The target is polyketide cyclase: MTTNRRTIAATPGEVWDVLADGWLYPLWVVGATRIRDVDDDWPTKGSRIHHSVGAWPVMIDDHTRVLDVVPGRSLTLRARAWPMGEADVVLRLSDVGVETEVTIEEEVVSGPGTLIPSPVTALSLKWRNVETLRRLAFVVEGRRGTPS

The starting binder is a nanobody, numbered sequentially along its chain: EVQLVESGGGLVQPGGSLRLSCAASGFTFGLFKMSWVRQAPGKGLEWIGRIAPMGGKDYNPSLKSLVTISRDNSKNTLYLQMNSLRAEDTATYYCARLRPRGLDSSGTVEGEPKYWGQGTTVTVSS

The predicted pose of the binder on its target:
Amino acid sequence: MTTNRRTIAATPGEVWDVLADGWLYPLWVVGATRIRDVDDDWPTKGSRIHHSVGAWPVMIDDHTRVLDVVPGRSLTLRARAWPMGEADVVLRLSDVGVETEVTIEEEVVSGPGTLIPSPVTALSLKWRNVETLRRLAFVVEGRRGTPS
Amino acid sequence: EVQLVESGGGLVQPGGSLRLSCAASGFTFGLFKMSWVRQAPGKGLEWIGRIAPMGGKDYNPSLKSLVTISRDNSKNTLYLQMNSLRAEDTATYYCARLRPRGLDSSGTVEGEPKYWGQGTTVTVSS
């Protein structure tokens, strides 16, 4: 399991409103290539984002499913991490004054990736999730920077 | 069952103010974008604005100075405050739950909402 943290210059509500919009997923999630559809009840527990993973010419249609949600505070997802299998991703928001600390915890839970030594998997996820949080900050802070 | 019930409509004088409410049930209200839409007699639907789960708001530019949308997620209630009402604001006002295929920043309404209420009628007349 890996943990990444980043402070974003926005309120928890402003960060949450980006996470709750499944159609924004490709803007900040590294590896998300194409959204085919988002369930009408996203991000209710059990709802899905339908997306494509991989790289041309090998693309797989799959989904990311909500395992748990605490509105405005946390979102737990089961994501396809092809070719490594599936991963559980927990996003948590903590109010740290006028800013928000976002935490990503991620662990590969099924598939070939469970055979890779834990330190190697942890470094790979940690590297990727630095960029994921950077992109999330960009999306959130960019929307916040638009007047009126 | 998803239910949205608007209330607070009625007769109001020009220049007056009115606050509409929308009581939501049958879903986890705090997870969804919500919207107000209105329909004047004999006209099509007009989008008023939307509010994201935690309070981010977008308004129809032509109405922005006259309306305020808010929500109380602990009470599963959506609100529309309207000020400086005019005769042209006479309409049926509807609360809607927006689909995840959200509106663009210009405020365009995505077709007819699947989940919306029966509406509450506001009449602005001397």

All structures and effects described here are computed, not measured by experiment.

## Variant 1: G56I

If you make G56I in this binder, predicted binding to the target goes down. In CDR2, G56 forms a backbone hydrogen bond with target D17. Isoleucine rests against the target's helical G13 and E14 but loses that bond, apparently a poor exchange. The starting design remains the baseline.

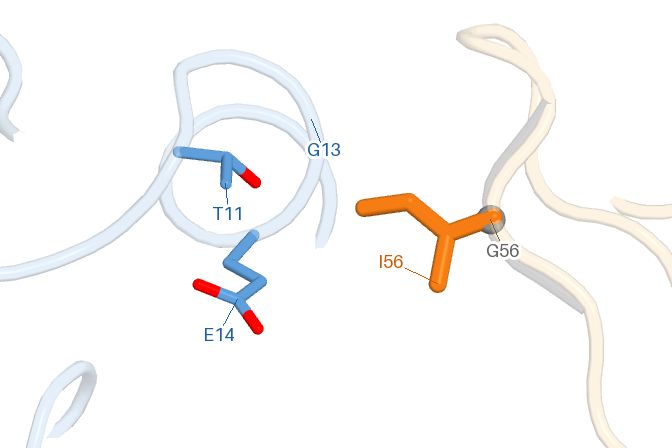
G56I near target G13 and E14, with the old binder laid onto the new pose (old side chain gray, new orange, target blue). Dashes in these pictures mark polar contacts in a single prediction; the text follows the consensus of the predictions, so the two can differ.

## Variant 2: P53D

After P53D, the predicted affinity is much lower. Binder P53 only grazes target W16, D17 and A20, and the variant cannot be placed reliably. A carboxylate beside target D17 may be repelled, and CDR2 may also miss proline's rigidity.

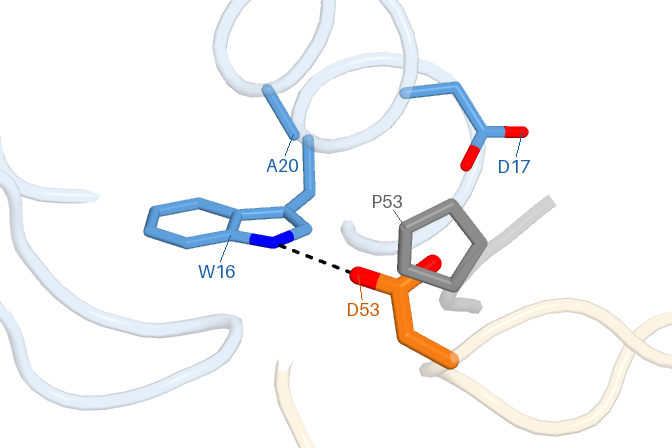
P53D beside target W16, D17 and A20.

## Variant 3: L31P

Carrying L31P, the binder is expected to attach far less firmly. In CDR1, L31 lies against a largely nonpolar target patch of P43, T44, V69 and P71. No dependable pose emerges with proline, which probably covers less of the patch and may distort the loop.

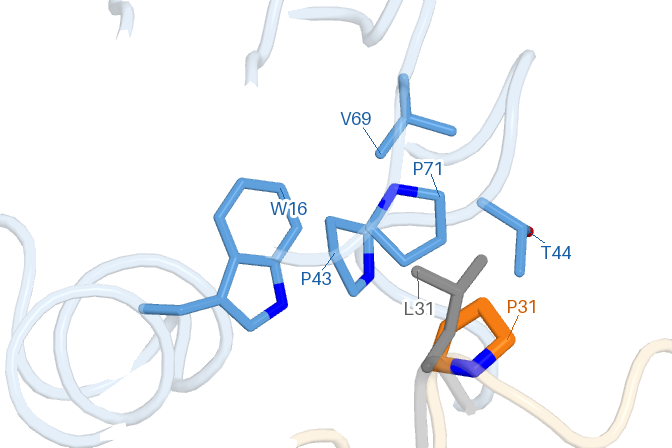
L31P at target P43, T44, V69 and P71.

## Variant 4: F32K and M54H

If you make F32K and M54H, modelled binding drops sharply. Binder F32 touches target D41, while binder M54 nestles among target G13, W16, D17, P71 and G72. Histidine may fit there less well than flexible methionine, but with two edits and no trustworthy pose, the cause stays open.

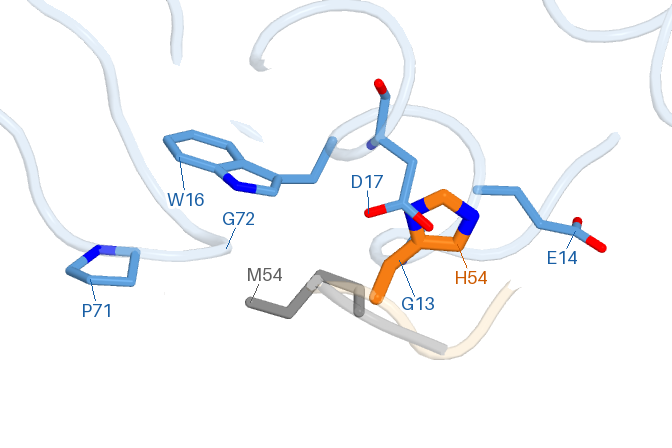
M54H near target W16, D17 and P71, with the variant laid onto the earlier pose.

## Variant 5: L31Y and G102E

After L31Y and G102E, the computed affinity is about the same. Tyrosine meets the same four target residues as leucine, so the patch seems to have room for a ring. Binder G102 brushes target W23, whereas glutamate finds no lasting partner. Neither edit is kept.

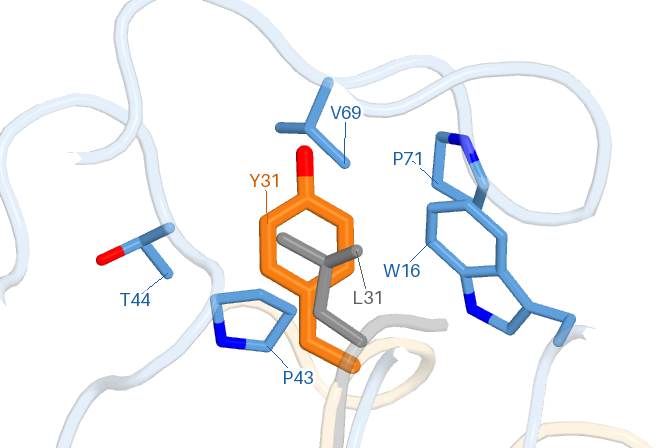
L31Y at target P43, T44, V69 and P71.

## Variant 6: G55S

Carrying G55S, the binder is predicted to attach with about equal firmness. Glycine hardly reaches target D17, while serine hydrogen bonds to it through both backbone and side chain. The added bonds bring no clear benefit, and the baseline stands.

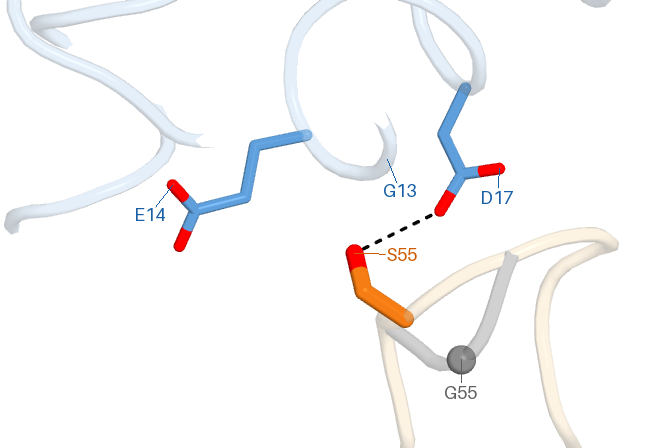
G55S beside target G13, E14 and D17.

## Variant 7: P100Y

If you make P100Y, predicted binding roughly stays put. In CDR3, P100 lies along target V38, D39 and D40 and makes a backbone hydrogen bond to target W23. Tyrosine keeps the bond but leans on target D21 instead. Binder L103 gains contact with target L24, while binder K33 loses its salt bridge to D21 and CDR2 loses two bonds to target D17. Gains and losses may cancel, and the edit is dropped.

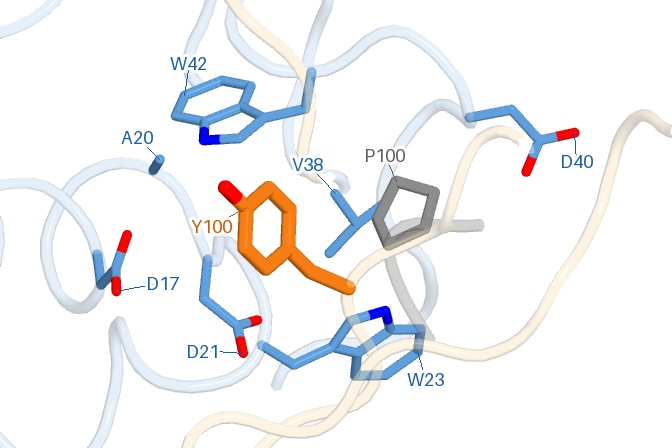
P100Y among target D21, W23, V38 and D40.

## Variant 8: K33S and P100L

After K33S and P100L, the modelled affinity is essentially unchanged. Serine gives up the salt bridge to target D21. Leucine retains the backbone bond to target W23 but none of proline's packing. This suggests that the lost contacts are dispensable here, though neither edit is carried forward.

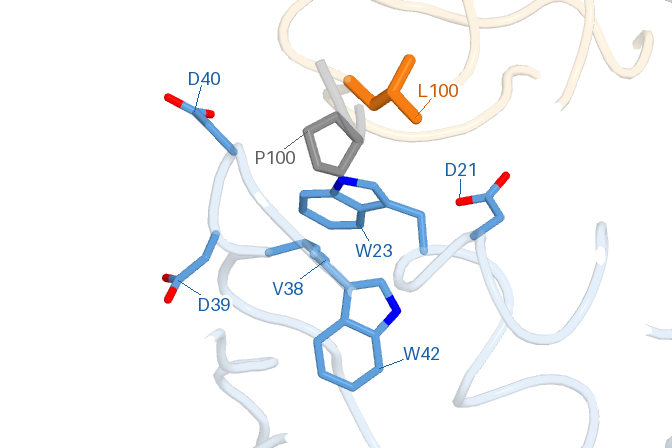
P100L near target W23, V38, D39 and D40.

## Variant 9: L31F and M54F

Carrying L31F and M54F, the binder is expected to hold much less firmly. Both original side chains touch target P71, and the variant has no reliable pose. Since position 31 accepts tyrosine, suspicion falls on the rigid ring at 54, although the two rings could also crowd each other.

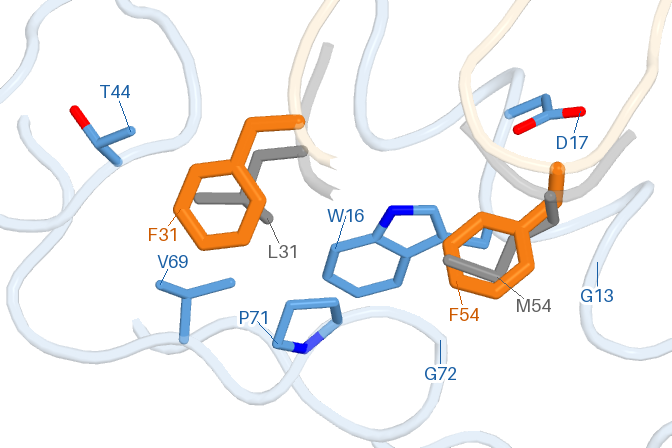
M54F and L31F around target W16, V69 and P71.

## Variant 10: F32L and G55T

If you make F32L and G55T, predicted binding goes up greatly. Leucine preserves phenylalanine's contact with target D41. Threonine bonds to target D17 as serine does and, with its extra methyl group, also touches target G13. Around target D40, binder R97 gains a hydrogen bond to the backbone and binder K114 gains packing, while binder P100 loses its packing.

The benefit could come from either edit or from this CDR3 adjustment. Both edits enter the baseline.

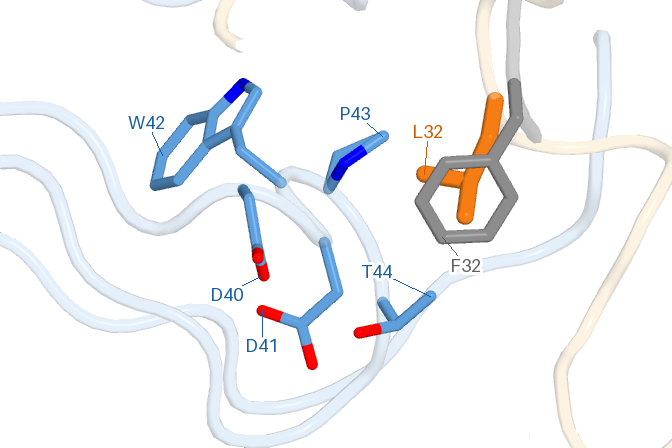
F32L beside target D40, D41 and T44.

## Variant 11: M54K

After M54K, the computed affinity is far lower. Lysine keeps methionine's contacts with target G13, W16 and D17 but misses P71, and binder T55 lets go of target G13. Burying a charge in this largely nonpolar spot is probably costly, even with an aspartate nearby.

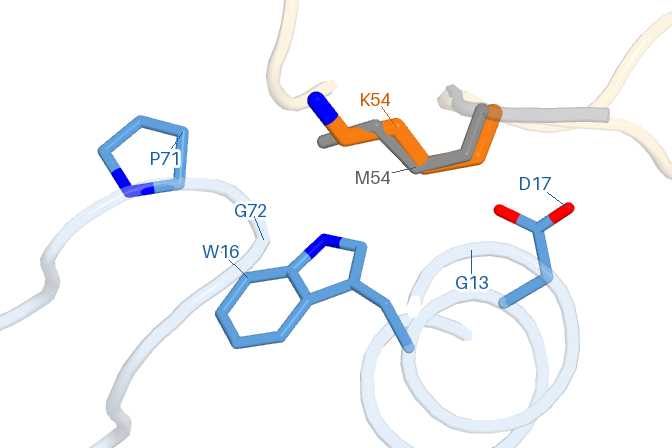
M54K among target G13, W16, D17 and P71.

## Variant 12: R97S

Carrying R97S, the binder is predicted to attach far more weakly. Arginine holds target D40 through a salt bridge and a hydrogen bond to its backbone, while the short serine makes no stable contact. Other contacts are unchanged, which points to this pairing as an anchor.

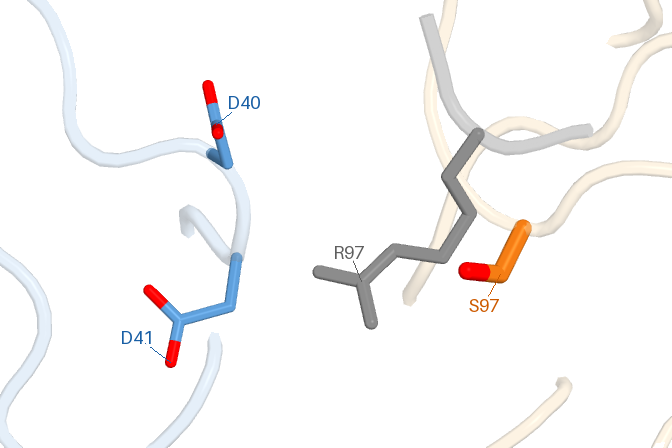
R97S opposite target D40 and D41.

## Variant 13: K33Y

If you make K33Y, modelled binding goes up. Lysine forms a salt bridge with target D21, whereas tyrosine lies across target A20 and D21 and hydrogen bonds to the backbone of D17. Binder R50 takes over the salt bridge, albeit close to the target's positive R143, and binder P53 settles against target A20. The ring seems to add coverage without leaving D21 unpaired. K33Y joins the baseline.

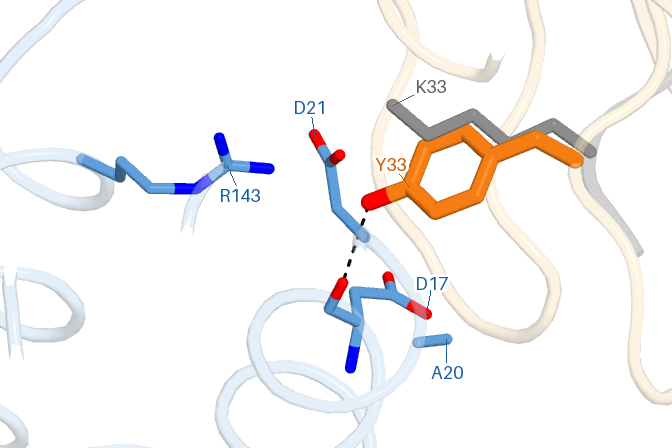
K33Y near target D17, A20, D21 and R143.

## Variant 14: R99I and P100S

After R99I and P100S, the predicted affinity is higher. In the baseline, both original residues merely skim target W23. Isoleucine now presses against target D21 and W23, and serine also meets W23, although binder R101 loses contact with it. A closer fit around the indole ring is plausible, but the edits cannot be credited separately. Both are kept.

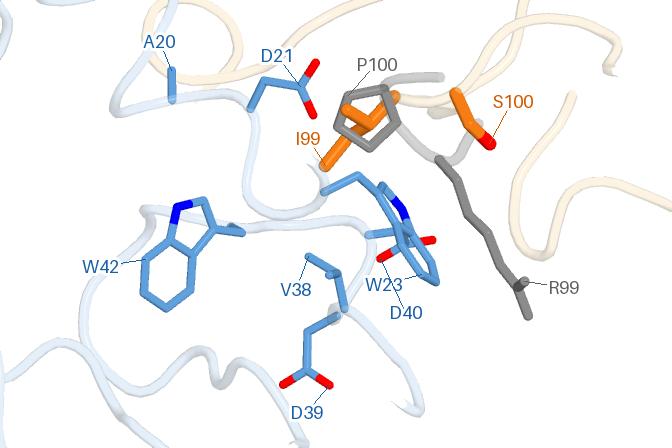
R99I and P100S near target D21, W23 and D40.

## Variant 15: K114N and Y115K

Carrying K114N and Y115K, the binder is expected to attach much less firmly. Asparagine hydrogen bonds to target D40, which binder K114 only brushes. However, lysine at 115 loses tyrosine's packing against D40, and binder R97 loses its salt bridge there. As with R97S, breaking that bridge may account for much of the drop.

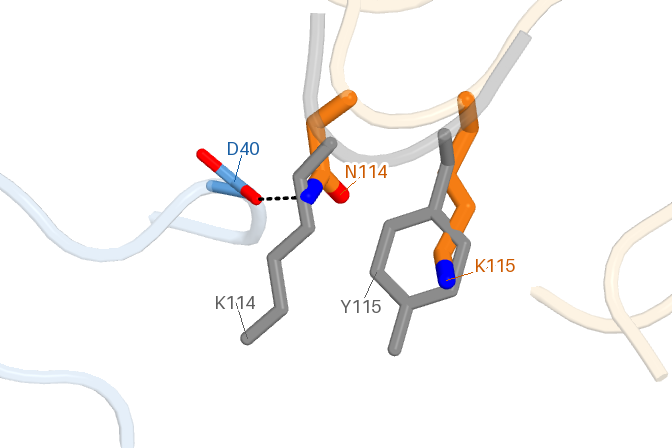
K114N and Y115K beside target D40.

## Variant 16: S100V

If you make S100V, computed binding falls steeply. Valine still touches target W23 and adds a backbone hydrogen bond, so its own contacts do not explain the fall. Nor does size alone, since an earlier baseline tolerates tyrosine and leucine here. The cost may be indirect, as target D21 loses both its salt bridge with binder R50 and its packing with binder I99.

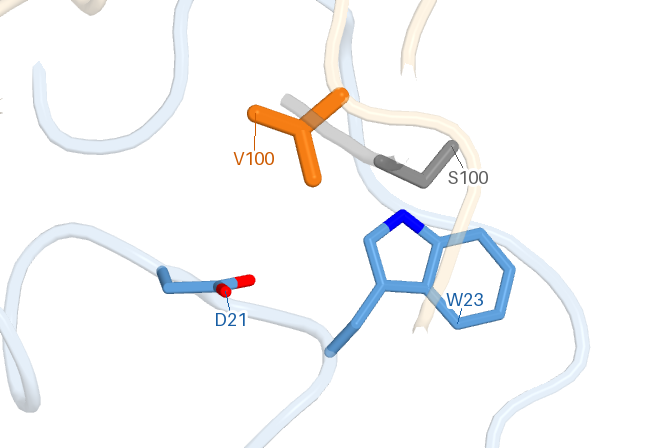
S100V near target D21 and W23.

## Variant 17: L31Q and L32Q

After L31Q and L32Q, the predicted affinity is much lower. Binder Q31 keeps target T44 and P71 but loses V69, while binder Q32 adds hydrogen bonds to the backbone of target D41 and W42. Farther off, binder R97 loses its salt bridge to target D40, and binder I99 leaves target D21. The new polar bonds apparently cannot repay these losses.

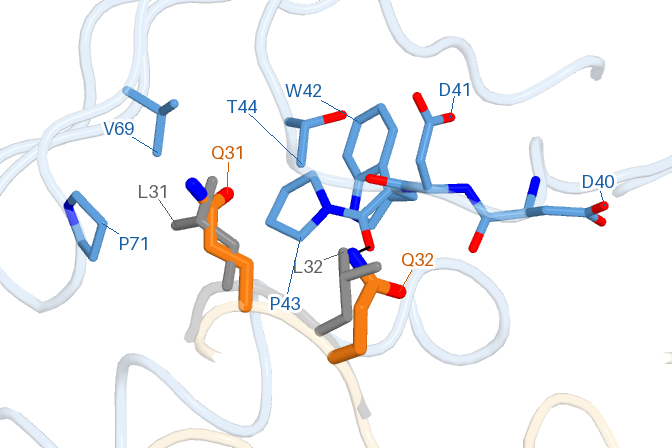
L31Q and L32Q along target D41, W42, V69 and P71.

## What this target wants from a binder

The best design carries F32L, K33Y, G55T, R99I and P100S. Its interface is modelled with confidence, and it is predicted to bind far better than the start: EVQLVESGGGLVQPGGSLRLSCAASGFTFGLLYMSWVRQAPGKGLEWIGRIAPMTGKDYNPSLKSLVTISRDNSKNTLYLQMNSLRAEDTATYYCARLISRGLDSSGTVEGEPKYWGQGTTVTVSS

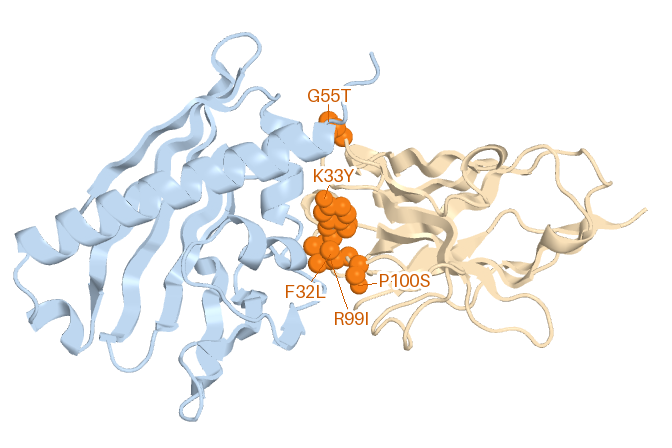
The whole final complex, with the target pale blue, the binder pale orange and side chains that differ from the start as orange spheres.

In CDR1, the predictions favor a hydrophobic side chain at 31, leucine or possibly tyrosine, over target T44, V69 and P71. They also favor tyrosine at 33 across target A20 and D21, with binder R50 supplying the countercharge. In CDR2, they favor methionine at 54 against target W16 and P71, proline at 53, and glycine at 56 bonding to target D17. Binder T55, also bonded to D17, is favored together with L32.

In CDR3, the predictions favor arginine at 97 paired with target D40, with binder Y115 alongside, and the combination of isoleucine at 99 and serine at 100 against target W23.

They disfavor proline at 31, aspartate at 53, lysine and probably rings at 54, isoleucine at 56, valine at 100, and paired glutamines at 31 and 32. Extra hydrogen bonds bring no predicted gain in the variants that give up the salt bridge to target D40 or the packing on target D21.